# Swapping side chains on a nanobody against a CENP-V/GFA domain protein

The target, a CENP-V/GFA domain-containing protein from Pseudomonadota: MSTTNEYRGRCLCGAVSLTVKADNHDVGACHCNMCQTWGGGPLLALESVKEVKIDGEGEVTVFQSSDWAERGFCRQCGTHLFYRLRDGNHYAVPVGLVDRGEPWNFTAQIFIDEKPAFYDFANQTKNMTGQEVFEAFTGKA

The starting binder, a 115-residue nanobody: QVQLQESGGGLVQAGGSLRLSCAVSGIKFSFFDMYWYRQAPGKQRELVAIIKDDGGTKYADSAKGRFTISRDNTKNTVYLQMDNLKPEDTAVYYCNAQVFFFHYWGQGTQVTVSS

The predicted pose of the binder on its target:
Amino acid sequence: MSTTNEYRGRCLCGAVSLTVKADNHDVGACHCNMCQTWGGGPLLALESVKEVKIDGEGEVTVFQSSDWAERGFCRQCGTHLFYRLRDGNHYAVPVGLVDRGEPWNFTAQIFIDEKPAFYDFANQTKNMTGQEVFEAFTGKA
Amino acid sequence: QVQLQESGGGLVQAGGSLRLSCAVSGIKFSFFDMYWYRQAPGKQRELVAIIKDDGGTKYADSAKGRFTISRDNTKNTVYLQMDNLKPEDTAVYYCNAQVFFFHYWGQGTQVTVSS
């Protein structure tokens, strides 16, 4: 059992590279309207990101997408690099950005109440509505 | 403000027992999987035990049969019962709460097992 794994990824043009540390191989999907707009589908991201190091930070455009979150992308090629909370080191890194061939486990779906009706994942996952995510993050019922 | 506060560490003789607690505030505890990790001096942090939000548990090989993780959602607290302690169990023990990409760490509690 590994406690920490290191993954590397590059944007399509190579101007930006990420080194990501995570404590497991779990992947989740976010179906919220912003993720759908941003990437044309659900955001499939690593769940346990503990650290992100960025090479080529000068090529990263960061857009504040809400009062609590930012989205980063390569200004040259548009590759989406991360979603992160502004309150700390909480990163969602697209799984497709990092090394492929890892034994990823698809374990969670959030904002399931905003998921378009035209698709479903067959995987058995822990599903949370947007309200349940909000309650988990804020401690409010 | 999310806070995870470990307690229950200390000095114990080999073969003895300790019960660690981690009190959690600032999150909806029942949604989170809870983890215990430990880190001995000069070593990498290692996973000890997991308890999922549904109560399912998993243990590292070094902990199986000796340690028991449990949770009380009414008290927002996770526990690690450590029995038959060995000097190799000496470490700082950390609790960690995780759901999706949300994860939070406690500050740790020292466990020292004397021979």

The site on the target included a helical stretch (E132, V133, E135, A136, F137), strand residues such as G28 to C30, L85, H90, I110, K126 and M128, and loop residues such as D23 and E47. Numbering runs sequentially along each chain, without an antibody scheme.

Every structure and every change in binding described here was predicted, not measured. A script chose the swaps, and each variant was built on the best design so far, called the working design. Swaps were carried forward only when predicted binding improved.

## F32->W

The starting nanobody had no reliable pose, so its F32, in CDR1, had no assignable contacts. The takeaway for F32->W was that predicted binding held steady.

The model laid W32 against target A136 and F137, with a hydrogen bond to the A136 backbone. Tryptophan has a ring NH that phenylalanine lacks, but here that brought no clear gain.

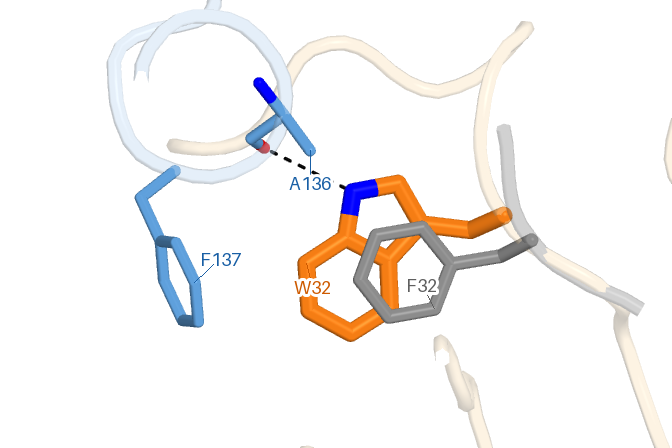
F32->W beside target A136 and F137, with the old side chain gray, the new one orange and the target's residues blue. Each close-up shows one of several predicted models, with close polar atoms joined by dashes; the text goes by what most predictions agree on, which may be fewer bonds.

## D33->N

Binder D33, also in CDR1, likewise had no known partners. Swapping it for asparagine would probably compromise binding, according to the model.

The swap removed a negative charge while keeping the shape. The pose remained uncertain, so no contact explained the drop.

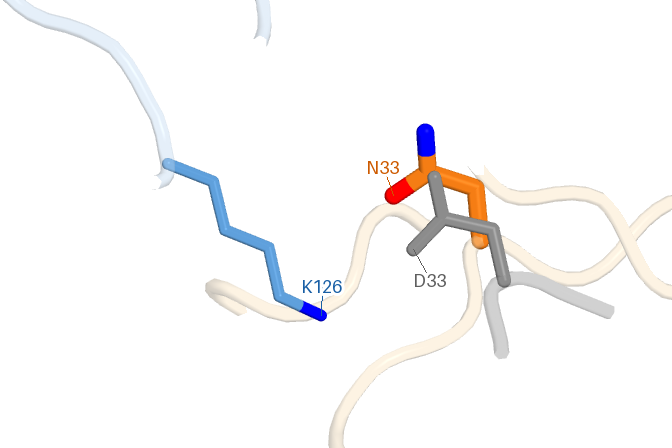
D33->N, shown with target K126.

## I27->Y/F31->M

Neither of these CDR1 residues could be placed on the target in the starting design. With I27->Y/F31->M, the binder's predicted hold was about unchanged.

Adding a ring at one position and removing one at the other still left the docking unresolved, which said little about either position.

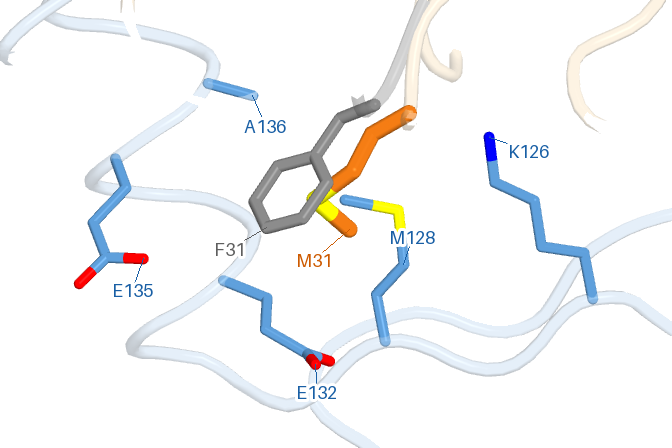
F31->M with target K126, M128, E132, E135 and A136.

## K28->N/V99->L

Binder K28 sat in CDR1 and V99 in CDR3, both without defined contacts. By the model's reckoning, this variant was a stronger binder, and it became the working design.

A credible pose now appeared. N28 rested on target A136, shared a backbone-to-backbone hydrogen bond with it, and also bonded to the backbone of target K140. L99 lay against target M128 and F137. A short amide suits exposed backbone, and leucine reaches farther than valine toward greasy neighbors, so either swap may have helped.

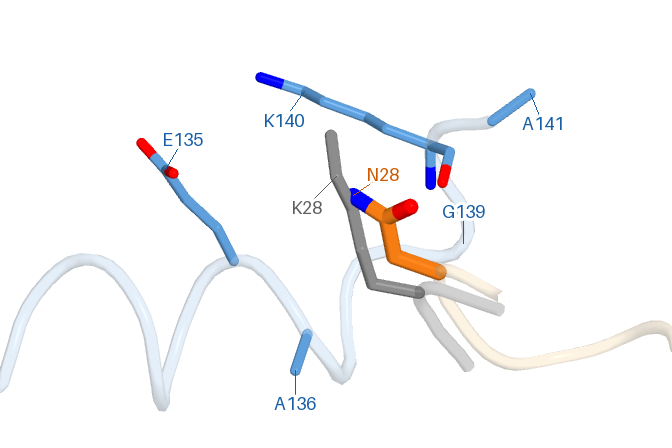
K28->N near target E135, A136, G139 and K140.

## I27->Y/F100->L

In the new working design, I27 leaned on target F137, while F100, in CDR3, covered target G28, A29, C30, E47 and I110. The I27->Y/F100->L variant was predicted to bind far worse.

It no longer docked convincingly. Glycine and alanine leave a flat surface that a ring can cover, perhaps better than leucine, though the bulkier residue at 27 could also have been responsible.

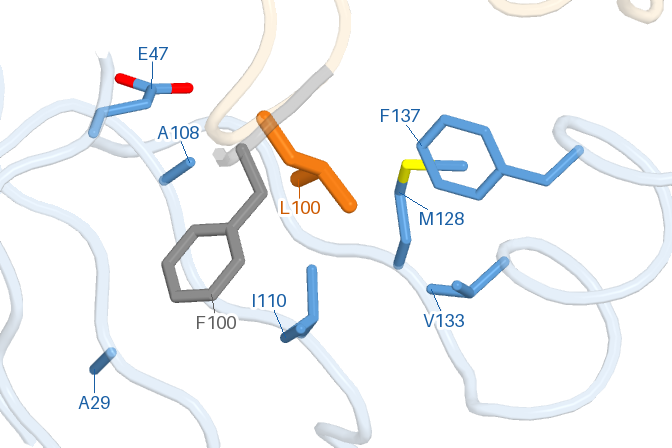
F100->L among target A29, E47, I110, M128 and F137.

## F31->Y/Q98->R

Binder F31 lay across target M128, E132, E135 and A136, with its backbone hydrogen-bonded to target K126. Q98, in CDR3, bonded to the backbone of target E47. Following these swaps, the complex showed improved computed binding, and both were kept.

Y31 preserved those contacts and added a hydrogen bond to target E135. R98 gave up the E47 bond for a salt bridge with target D23. Each offered a partner to an acidic side chain, a plausible source of the gain, though neither was tested alone.

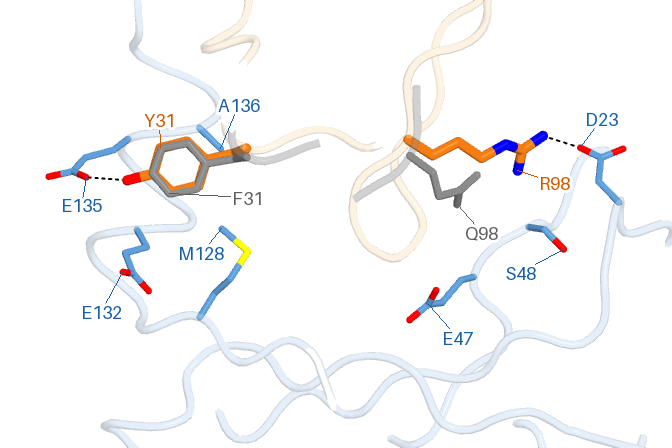
F31->Y and Q98->R with target D23, E47, M128, E132, E135 and A136.

## F32->W/F100->K

Binder F32 rested on target A136 and F137, and F100 on target G28, A29, E47 and I110. Here the takeaway was that predicted binding deteriorated.

W32 again bonded to the A136 backbone. K100 left the flat patch and ran along target A108, I110, K126 and M128, while binder F101 picked up target G28, A45 and L46. Binder I27 and L99 lost touch with F137, and Y31 lost its bond to K126. Putting a positive charge among nonpolar residues and another lysine was the likelier culprit.

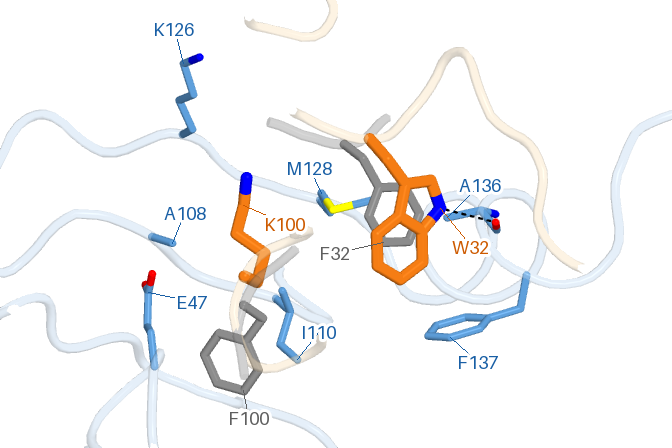
F32->W and F100->K with target A108, I110, K126, M128, A136 and F137.

## F32->E/R98->H

F32 sat on the target's A136 and F137, and R98 paired with its D23. Making both swaps would probably compromise binding severely, the model indicated.

No dependable pose survived. Glutamate put a charge against a nonpolar patch, and histidine, shorter than arginine and mostly neutral, was a poor prospect for the salt bridge. Either could have done the damage.

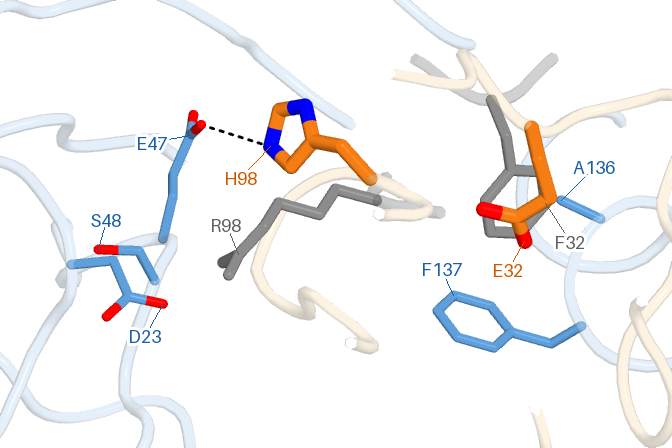
F32->E and R98->H with target D23, E47, A136 and F137.

## Y31->K/F102->I

Y31 spanned target M128, E132, E135 and A136, and F102, in CDR3, pressed on target L85 and F137. With these swaps, the modelled hold on the target loosened.

K31 kept M128, A136 and the backbone bond to K126, but engaged neither glutamate despite its charge. I102 touched target L85, H90 and F137, while binder I27 came off F137 and binder Y104 came off H90. Losing the two rings probably made for a poorer fit.

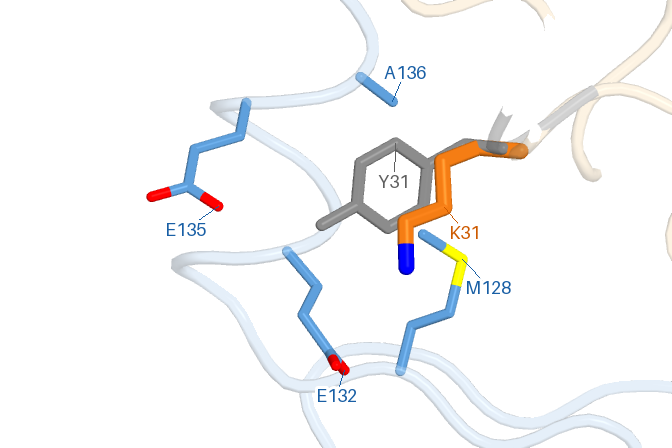
Y31->K facing target M128, E132, E135 and A136.

## Y31->K/F102->L

This variant also replaced Y31, on the target's helix, and F102, against its L85 and F137. By the model's reckoning, it was a much weaker binder than the working design.

Its pose could not be resolved. Only leucine in place of isoleucine separated it from the previous variant, hinting that shape mattered at 102, although there were no contacts to show how.

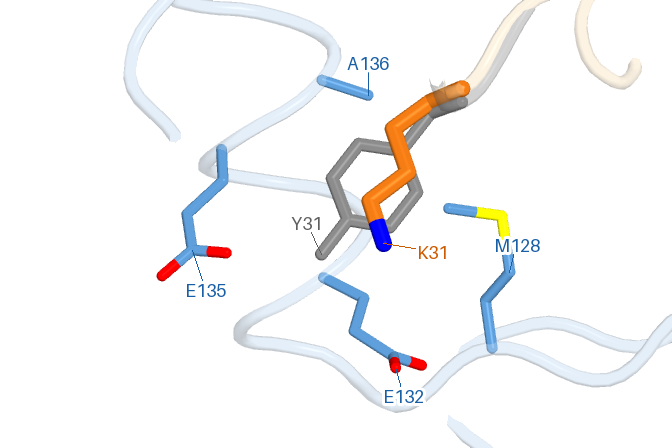
Y31->K in this variant, with target M128, E132, E135 and A136.

## F102->G/Y104->N

Both CDR3 rings touched target F137, with F102 also on target L85 and Y104 on target H90. The variant was expected to bind far worse.

The model could no longer place the binder with confidence. Glycine and asparagine offer little nonpolar surface, so they probably left this patch uncovered, and glycine may also have made the loop floppier.

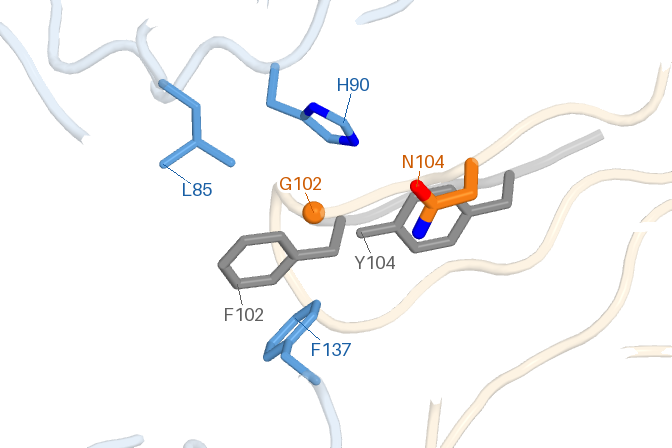
F102->G and Y104->N with target L85, H90 and F137.

## Y31->E/D53->T

Y31 lay along the target's helix, bonded to E135, while D53, in CDR2, formed a salt bridge with target K126. Following these swaps, computed binding was badly impaired.

E31 took over the salt bridge to K126, which T53 only grazed. It stayed on target A136 but lost M128, E132 and E135, and binder Y37 replaced R98 in packing against target D23. Relocating a charge pair apparently could not make up for those losses.

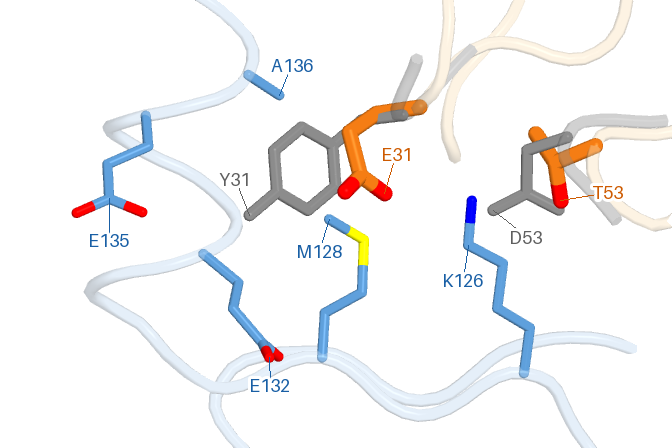
Y31->E and D53->T with target K126, M128, E132, E135 and A136.

## L99->K/F102->W

Binder L99 nestled against target M128 and F137, and F102 against target L85 and F137. The takeaway was a steep fall in predicted binding.

The variant had no trustworthy pose. Lysine brought a charge to a greasy spot and tryptophan added bulk nearby, but this result alone could not separate the two.

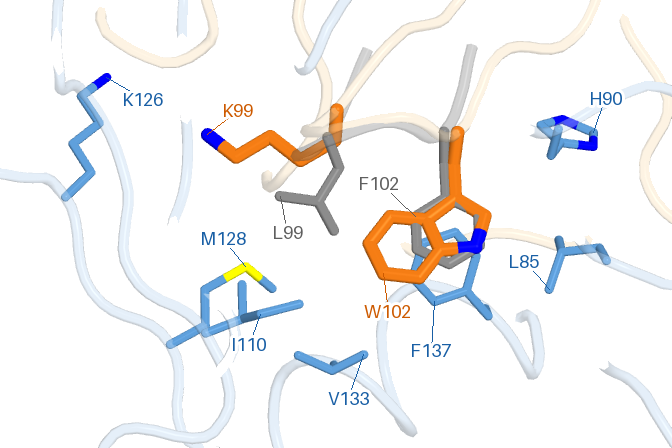
L99->K and F102->W with target L85, H90, I110, M128, V133 and F137.

## F102->W

This time F102, still on target L85 and F137, was swapped alone. The model suggested that binding would probably improve, and W102 joined the working design.

The larger ring left L85, kept F137 and reached target H90, I110 and V133, likely filling the space between strands and helix more fully. That pointed to L99->K as the trouble in the previous variant.

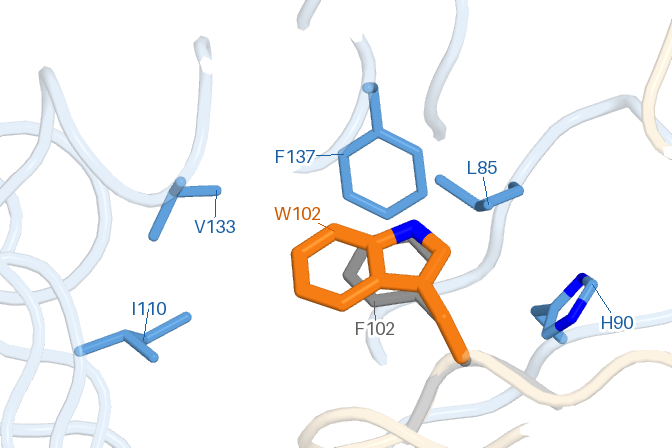
F102->W among target L85, H90, I110, V133 and F137.

## F32->W/H103->S

F32 touched target A136 and F137. Binder H103, in CDR3, lay against target H90 and hydrogen-bonded to it through its own backbone. With these swaps, the predicted hold tightened, and both were carried forward.

W32 stayed on F137 and bonded to the A136 backbone. S103 lost the packing on H90 but kept the backbone bond, and binder I27 eased off F137. The tryptophan's hydrogen bond may have counted for more in this well-defined interface than in the starting design.

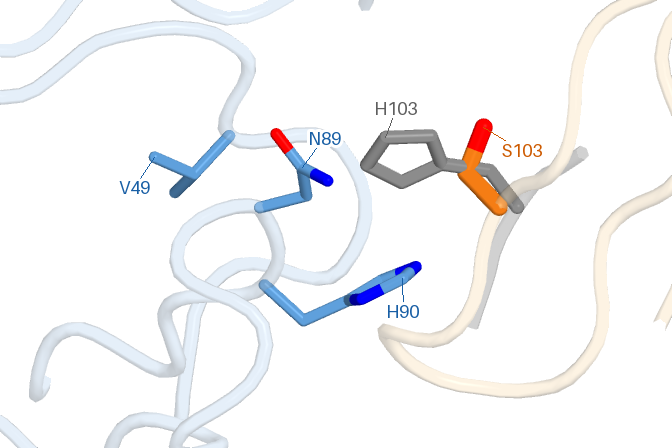
H103->S near target V49, N89 and H90.

## S103->H

S103 held target H90 only through its backbone, and this swap restored the original histidine. By the model's reckoning, the variant was about as good a binder as the working design, so serine stayed.

H103 regained the packing on H90 and bonded to the backbone of target N89. Binder F100 picked up target E47, while Y104 lost H90. The side chain at 103 seemed to matter little, suggesting that W32 had supplied much of the preceding gain.

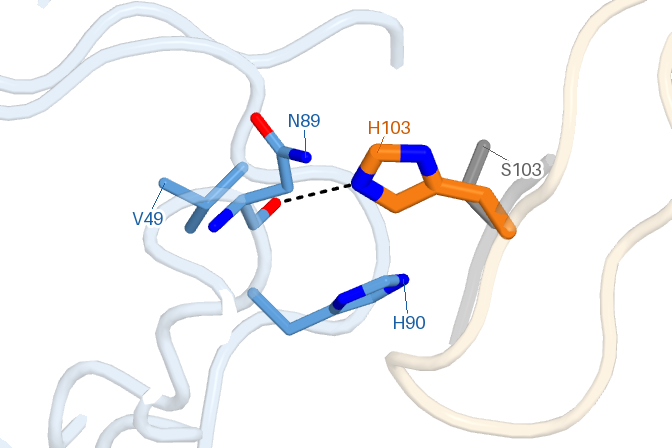
S103->H near target V49, N89 and H90.

## F101->P/W102->F

Binder F101, in CDR3, was surrounded by target E47, Y83, L85, H90, Y91 and A92, while W102 touched target I110, V133 and F137. The variant was predicted to bind worse.

P101 reached only A92. F102 shifted onto Y83, L85, H90 and Y91 while keeping F137, partly filling the vacancy but leaving I110 and V133. One ring seemed unable to do the work of two, and proline may also have constrained the loop.

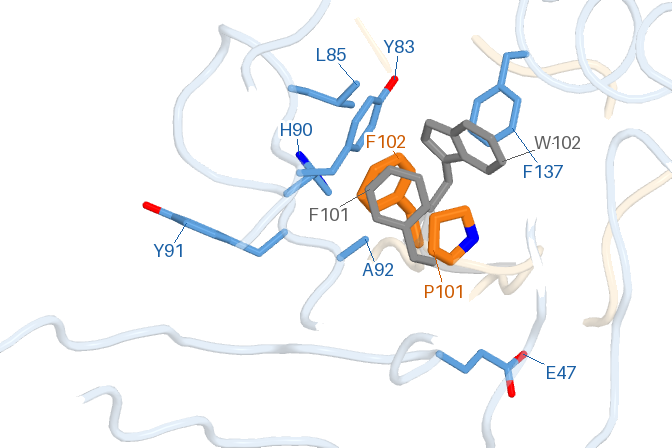
F101->P and W102->F with target Y83, L85, H90, Y91, A92 and F137.

## I27->D

By now, I27 only brushed target A136, F137, G139 and K140. Following this swap, the complex showed sharply impaired binding in the model.

D27 and binder N28 both moved against target G139, and N28 lost its backbone-to-backbone bond with A136. The light contacts of I27 hardly explained so large a drop. It may have been holding CDR1 in shape.

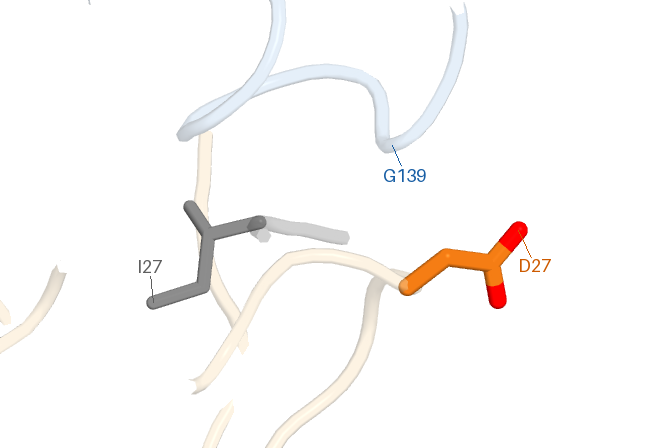
I27->D beside target G139, with the old binder laid onto the new pose.

## What this target wants from a binder

The best design carried K28->N/F31->Y/F32->W/Q98->R/V99->L/F102->W/H103->S. It had a confidently modelled interface and was predicted to bind far better than the starting nanobody.

The final sequence: QVQLQESGGGLVQAGGSLRLSCAVSGINFSYWDMYWYRQAPGKQRELVAIIKDDGGTKYADSAKGRFTISRDNTKNTVYLQMDNLKPEDTAVYYCNARLFFWSYWGQGTQVTVSS

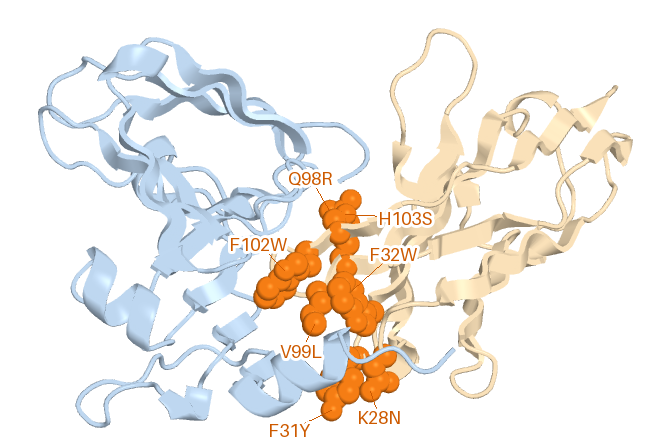
The whole final complex, with the target pale blue, the binder pale orange and the side chains that differ from the start as orange spheres.

The predictions favored a large, mostly aromatic CDR3 surface. Binder F100 covered target G28 to C30, F101 sat among target Y83, L85 and H90 to A92, and W102 reached target I110, V133 and F137. L99 on target M128 and Y104 on target H90 and F137 completed it. Position 103 worked through its backbone and accepted serine or histidine.

In CDR1, they favored residues that could both pack and hydrogen-bond along the target's helix: N28 and W32 at the A136 backbone, and Y31 at E135. Charges fitted where they had partners, with binder R98 opposite target D23 and binder D53 opposite target K126.

The predictions argued against shrinking the CDR3 rings or putting charges at binder positions 31, 32, 99 and 100, although most of that evidence came from paired swaps. Aspartate at 27 was costly by itself, so even a residue that hardly met the target was worth keeping.